User: The site on the bacterial UPF0102 protein A2V86_12675 mixes acidic, basic and greasy side chains across strands and loops. How can a nanobody satisfy those charges while covering the nonpolar surface between them?

The target sequence: MALRFLKKRGYHLIEKNYVCKLGEMDIIAREKDTLAFIEVKTRTSTFFGPPQLAVTSSKQRQLSKVALYYLKEKRLEDVKARFDVVAILLGQEGEEVELIRDAFDLNWP

The starting nanobody, numbered sequentially: QVQLVESGGGLVQAGDSLTLSCAASGRDFSTYAMGWFRQHPGKEREFVASIGSSGRLPYYADSVKGRFTISRDDVKNMVYLQMNSLKPEDTAVYYCAATSSPDPSRKASYYDYWGQGTQVTVSS

The two are predicted to dock like this:
Amino acid sequence: MALRFLKKRGYHLIEKNYVCKLGEMDIIAREKDTLAFIEVKTRTSTFFGPPQLAVTSSKQRQLSKVALYYLKEKRLEDVKARFDVVAILLGQEGEEVELIRDAFDLNWP
Amino acid sequence: QVQLVESGGGLVQAGDSLTLSCAASGRDFSTYAMGWFRQHPGKEREFVASIGSSGRLPYYADSVKGRFTISRDDVKNMVYLQMNSLKPEDTAVYYCAATSSPDPSRKASYYDYWGQGTQVTVSS
């Protein structure tokens, strides 16, 4: 679902479920000249309100470590990079998918 | 020609609430992602909030989460920013922005259309 949605938005998949010693990255894709590190969040929707889409500071640091490791491993020094979030809302009437580009900054030395 | 016009700014005291409005004209923005940015004196514009064309799952800067609410009314072609529990650090010029993509971004460079801004001043 997330991959089909991203493809329709002009993303080109590079890696799915990337794993390294520092953690995991759900999707790595390219949109135009930018490498997007993508966290996929799935929530069950209810009448009591939408789920939270924010990525915690701890998760941001973990994802930043994984992204930096990937960039070093692939020797990608001058590539524009960003973090995106895809939210999948599972409801009784089907799935809804939302995307936020640049959901948080790459914050690692 | 596309125009975004902000309104609702003003001088308030810390703890007060304000609602900013953004009137969009010149075309139907129902398929556009919309955002609010703000600019403190001498600083670059910073992200405040965004909402995709669906109106679901708005996204907020950490500094405003829980206090601000973005919403849209595609019948009236309006975007709103409800600002509660205002603090002196919220003092800035607030800008409404739009992009033809249905998906928003935190980056100002992603947005193609901008309003002129509305001043919000929060006294301590």

Reply: At the start, the binder's CDR2 meets target L53, E96 and E98, while CDR3 runs along target L99 to D105. All structures and outcomes here come from computation, not from experiment. Each variant is compared with the parent sequence, the best design so far.

User: Does R56Y+L57R+R106L+K107R strengthen or weaken the predicted complex?

Reply: It weakens it, and no reliable pose emerges. Binder R56 and R106 give up the charges that pair with target E96 and D105, and a charge replaces the leucine lying against target L53. Any of these could contribute.

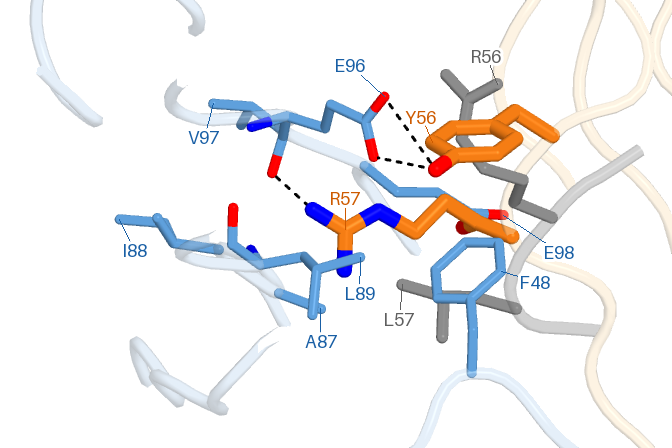
L57R and R56Y near target L89, E96 and E98, with old side chains gray, new ones orange and target residues blue. These views use one predicted model apiece and draw its polar contacts as dashes; the text goes by what most predictions agree on, which may be fewer bonds.

User: Is S105T predicted to improve on the parent sequence?

Reply: No, it is a step backward. Binder S105 in CDR3 hydrogen-bonds to target D102 and rests against target R101. Threonine keeps the hydroxyl, but the model cannot place this variant with confidence, so the cause is unclear.

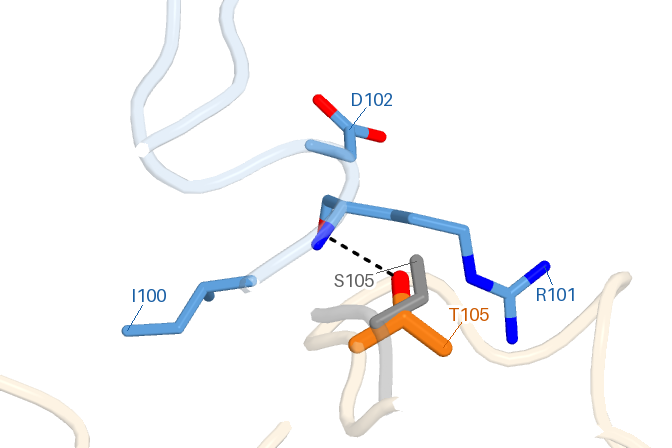
S105T beside target I100, R101 and D102.

User: Is predicted binding lost with L57G+P104V+R106W?

Reply: Yes, it declines, with no dependable pose. Glycine removes the side chain covering target L53, valine loosens the proline resting on target I100, and tryptophan cannot form a salt bridge with target D105. Their effects cannot be separated.

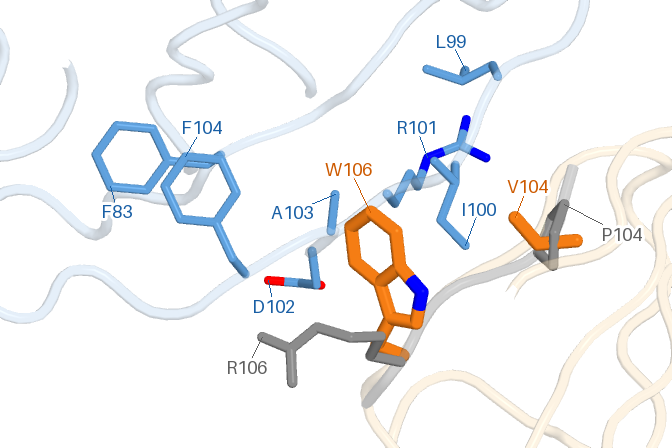
R106W and P104V, laid onto the earlier design's pose, near target I100 to F104.

User: True or false: P104L+S105T+R106N strengthens modelled binding.

Reply: False; it gets weaker, and the placement is uncertain. The swaps rewrite three consecutive CDR3 residues that hold target I100 to D105, and S105T is already unfavorable alone in this parent sequence.

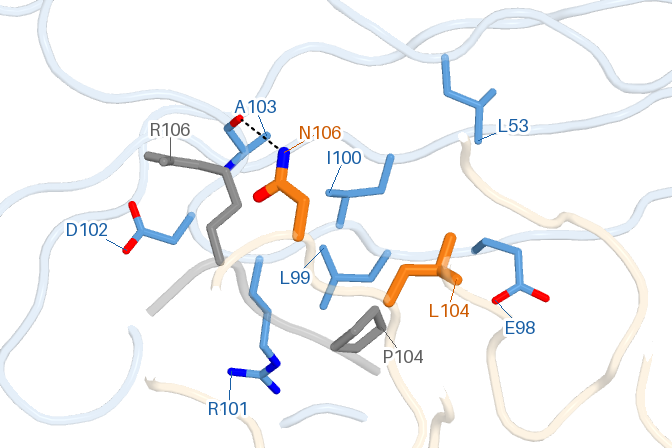
R106N and P104L near target I100 to A103.

User: Does P58A+R106H+K107N help or hurt in the predictions?

Reply: It helps, and becomes the parent sequence. Binder P58 has no steady contact, whereas A58 forms backbone hydrogen bonds with target P51 and L53, and binder Y60 also pairs with target L53. Alanine has the backbone NH that proline lacks, which may permit this pairing. In CDR3, hydrogen bonds from H106 to target D102 and D105, and from N107 to target D102, replace two salt bridges. No single swap can take the credit.

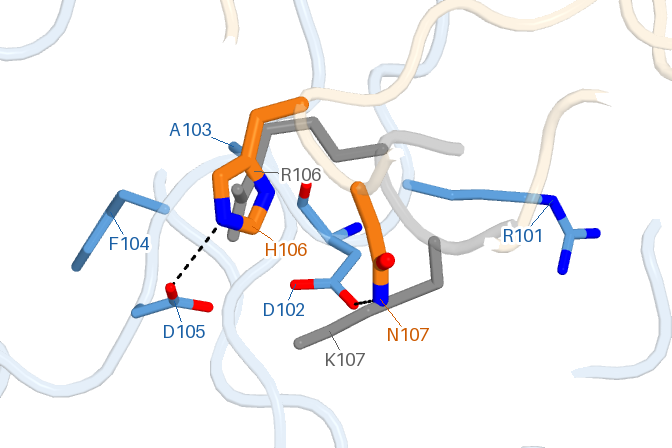
R106H and K107N beside target D102, F104 and D105.

User: Is R56T+A58R+N107S+Y110R expected to keep, gain or lose binding?

Reply: It is likely to lose a great deal, and has no trustworthy pose. Threonine cannot keep the salt bridge to target E96, and serine shortens the side chain reaching target D102. Arginines arrive at the new backbone pairing and near target R101, where repulsion is possible.

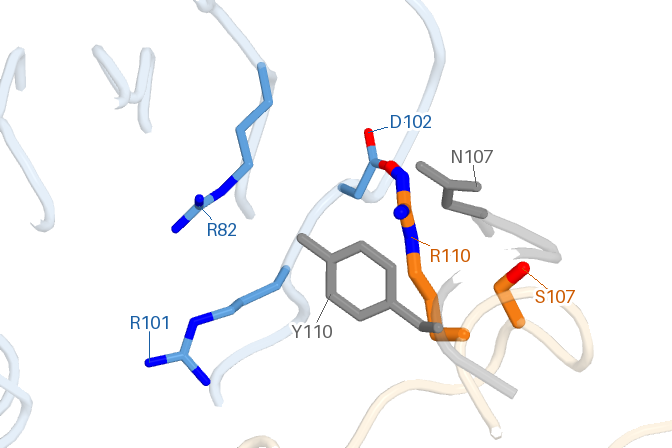
Y110R and N107S near target R82, R101 and D102.

User: In the current parent sequence, does S105T strengthen or weaken the modelled complex?

Reply: It strengthens it and is carried forward. Serine and threonine both hydrogen-bond to the backbone of target R101 and D102, so the contacts do not explain the gain. The same swap is unfavorable in the starting design, so its value evidently depends on the surrounding sequence.

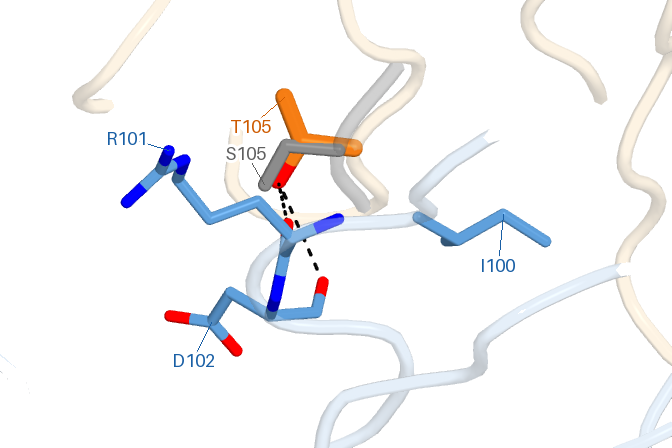
S105T next to target I100, R101 and D102.

User: Is S54R+Y59S+T105L a predicted improvement?

Reply: No, it is a large step backward, without a convincing pose. The hydroxyls of binder S54, bonded to target E98, and of binder T105 both disappear. So does the ring covering target L53, A54, I100 and A103. Each loss could matter.

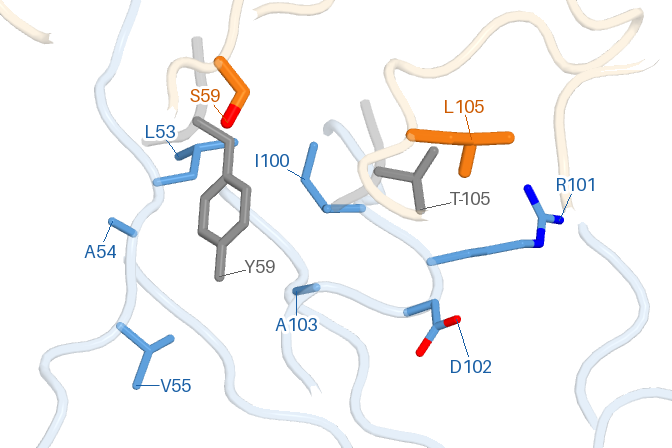
Y59S and T105L near target L53, A54 and I100 to A103.

User: Is modelled binding lost with D28T+A58P+H106R?

Reply: Yes, it declines sharply. Binder R106 forms salt bridges with target D102 and D105, but P58 only grazes target L53, and the backbone pairing at binder positions 58 and 60 disappears. Position 28 makes no steady contact. This suggests that the pairing outweighs added salt bridges, though the swaps come together.

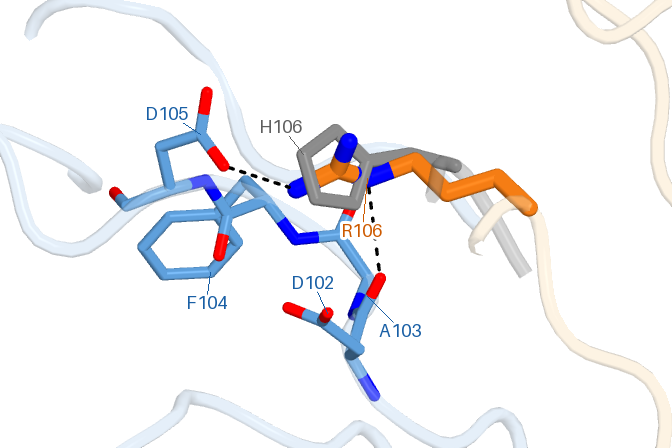
H106R beside target D102 to D105.

User: True or false: D28T alone strengthens predicted binding.

Reply: False; it is essentially unchanged, and D28 stays. Neither side chain at this CDR1 position engages the target steadily, which points to the other two swaps for the preceding loss.

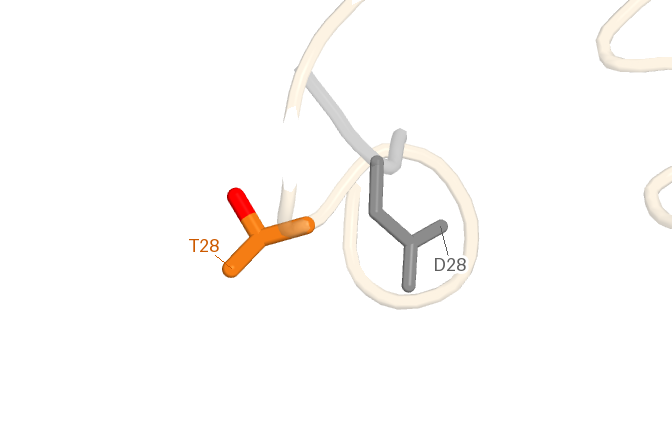
D28T, with no target residue close enough to draw.

User: Does I51F+L57M+Y110H help or hurt the modelled complex?

Reply: It hurts. Binder F51 gains contact with target P50, and M57 trades target I100 for L89. Binder H110 leaves target R101 and only brushes D102, while binder P104 comes off target I100. Less cover over that isoleucine may be part of the cost.

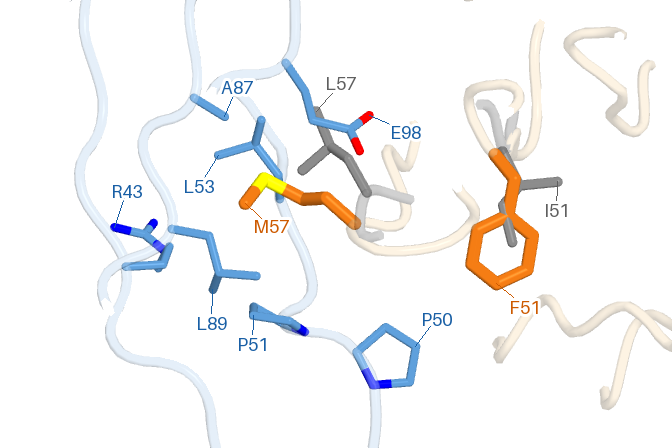
L57M and I51F near target P50, L53 and L89.

User: Should D28T+S53A+T99Q+P104M keep, gain or lose predicted binding?

Reply: It is likely to gain, and all four swaps enter the parent sequence. Only position 104 touches the target steadily. Methionine keeps proline's contact with target I100 and backbone bond to target R101, and adds a backbone bond to target L99, plausibly through its newly available NH. Binder L57 also shifts from target A87 and I100 to P51 and L89. P104M is a reasonable suspect, but no variant isolates it.

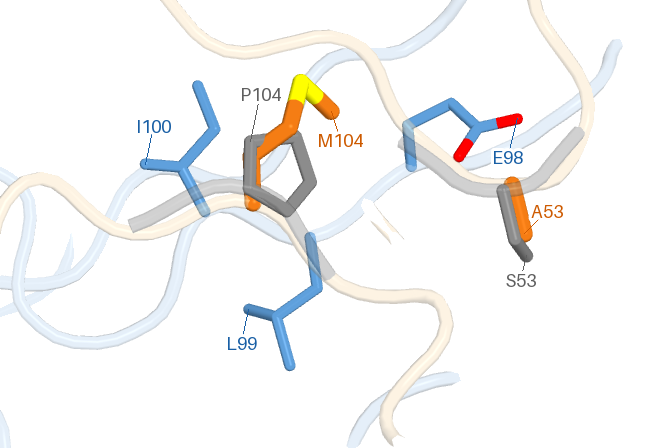
P104M and S53A near target E98, L99 and I100.

User: Does Q99R strengthen or weaken the computed complex?

Reply: It weakens it. Neither residue at this CDR3 position has a steady target contact, yet binder M104 loses its backbone bond to target L99, and binder K65 comes near the like-charged target R43. The effect seems indirect, perhaps through loop shape.

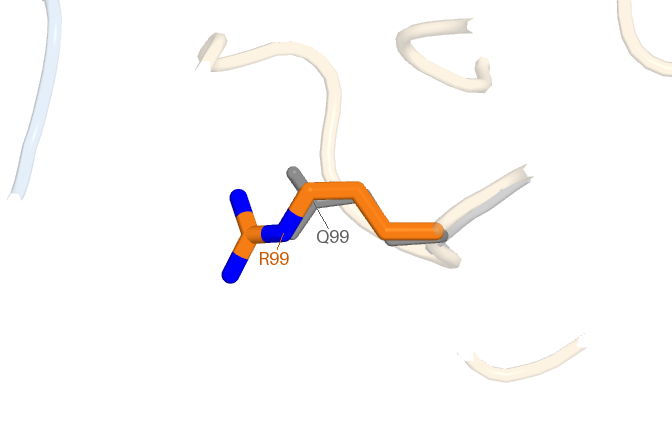
Q99R, with no target residue near enough to show.

User: Is H106Q predicted to be an improvement?

Reply: No, it is a step backward. Glutamine still hydrogen-bonds to target D102 and D105, but no longer lies closely against them, and it loses the bond to the target D105 backbone. Histidine's flat ring probably fits this loop better.

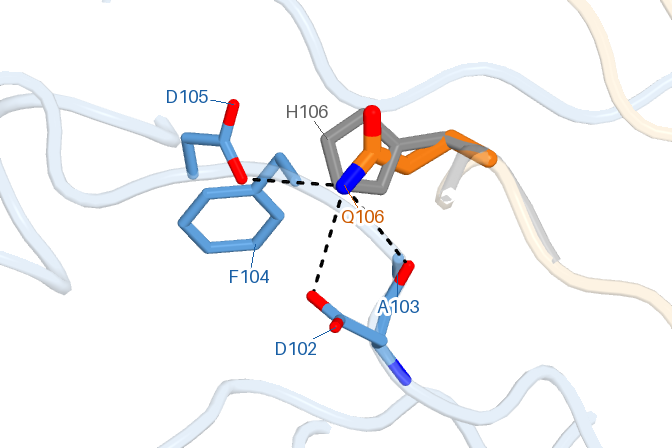
H106Q beside target D102 to D105.

User: Is predicted binding lost with R56Y?

Reply: Yes, it falls steeply. Binder R56 forms salt bridges with both target E96 and E98, whereas tyrosine merely rests on E96. This acidic pair appears to need a positive partner.

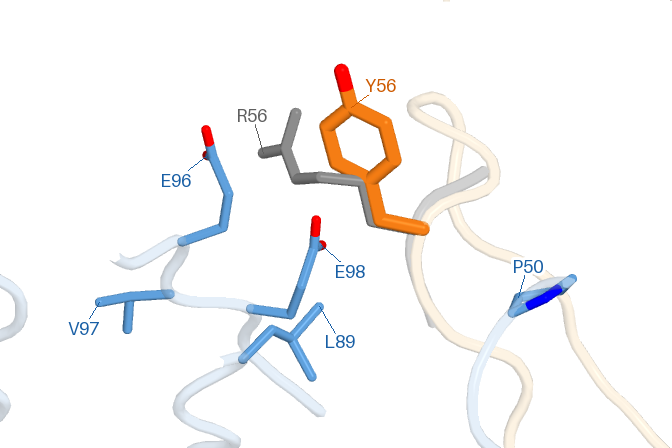
R56Y near target L89, E96 and E98.

User: True or false: Y59I strengthens computed binding.

Reply: False; it gets much weaker. Binder Y59 spans target L53, A54, I100 and A103 and hydrogen-bonds to the A103 backbone. Isoleucine reaches only I100, and the neighboring backbone bonds to target L53 vanish. Greasiness alone seems insufficient without tyrosine's reach and hydroxyl.

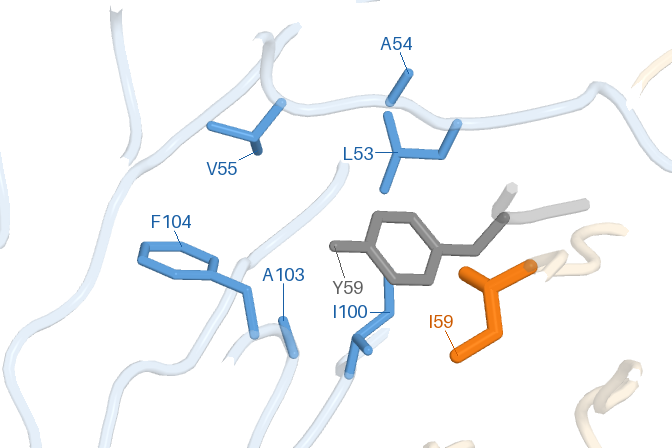
Y59I among target L53, A54, I100 and A103.

User: Does T105E+H106S+N107H help or hurt predicted binding?

Reply: It hurts badly, leaving no well-defined pose. All three parent residues hydrogen-bond to target D102. Glutamate brings negative charge toward that acidic loop and serine removes the ring, either of which could be costly.

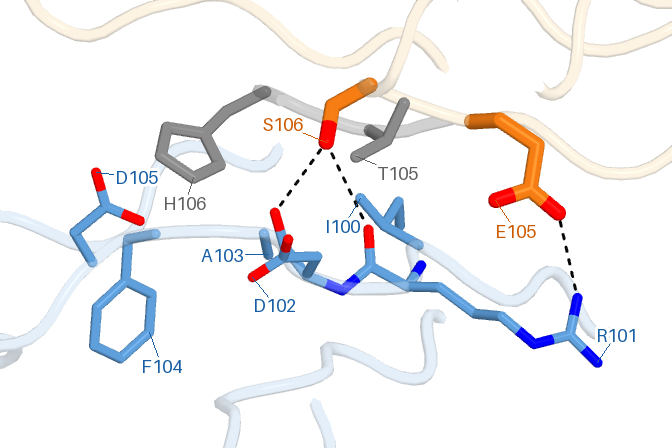
H106S and T105E near target R101 to D105.

User: Is H106N expected to keep, gain or lose binding?

Reply: It is likely to lose heavily. Asparagine keeps the backbone pairing with target D102 and stays against target A103, bonding to its backbone, but loses target F104 and D105. It is shorter than glutamine and fares worse, suggesting that reach matters here.

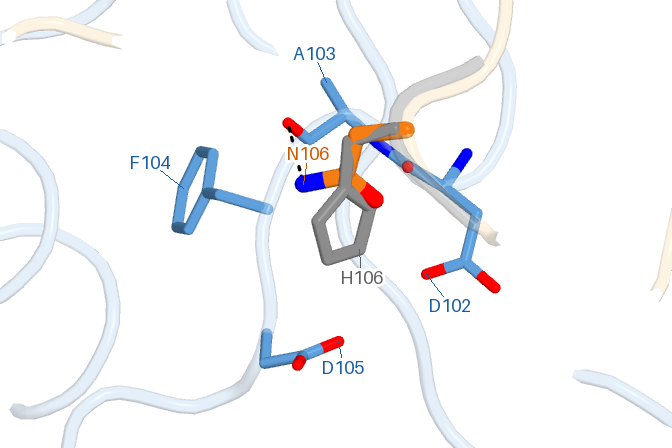
H106N beside target D102 to D105.

User: Does Y110F strengthen or weaken the predicted complex?

Reply: It does neither, and Y110 stays. Both rings only skim target R101 and D102, so the hydroxyl appears dispensable, even though binder H106 loses some contact with target D105.

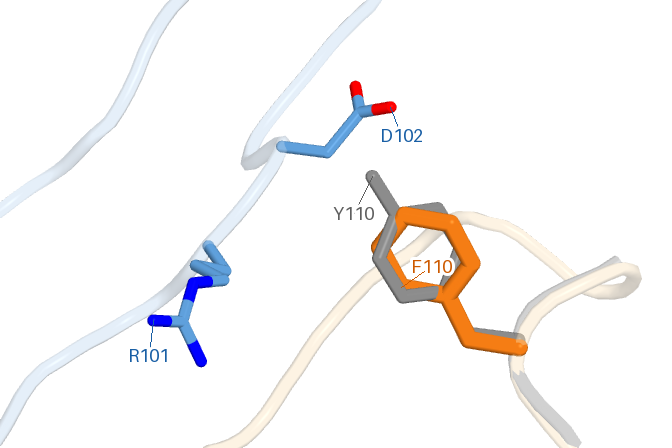
Y110F near target R101 and D102.

User: Which design is best overall?

Reply: The one carrying D28T+S53A+P58A+T99Q+P104M+S105T+R106H+K107N. It is predicted to bind far better than the start, with a confidently modelled interface.

Its sequence: QVQLVESGGGLVQAGDSLTLSCAASGRTFSTYAMGWFRQHPGKEREFVASIGASGRLAYYADSVKGRFTISRDDVKNMVYLQMNSLKPEDTAVYYCAAQSSPDMTHNASYYDYWGQGTQVTVSS

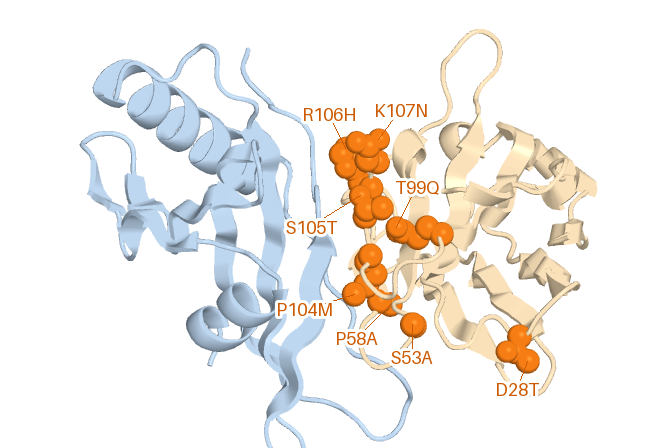
The whole final complex, with the target pale blue, the binder pale orange and side chains that differ from the start as orange spheres.

User: What does this target want from a binder?

Reply: In CDR2, the predictions favor arginine at 56 for target E96 and E98, and tyrosine at 59 to span target L53, A54, I100 and A103. Binder S54 adds a hydrogen bond to target E98, and L57 supplies nonpolar cover.

In CDR3, they favor histidine at 106 against target D102 to D105, flanked by the neutral hydrogen-bonding residues T105 and N107. Binder D103 pairs with target R9 and R101, though no variant tests it. Binder A58 and M104 pair backbone to backbone with the target, and both replace prolines as part of combined swaps.

The predictions argue against proline at 58, tyrosine at 56, isoleucine at 59, an amide at 106 and arginine at 99. D28T and Y110F make little difference, and a swap like S105T needs judging afresh whenever its neighbors change.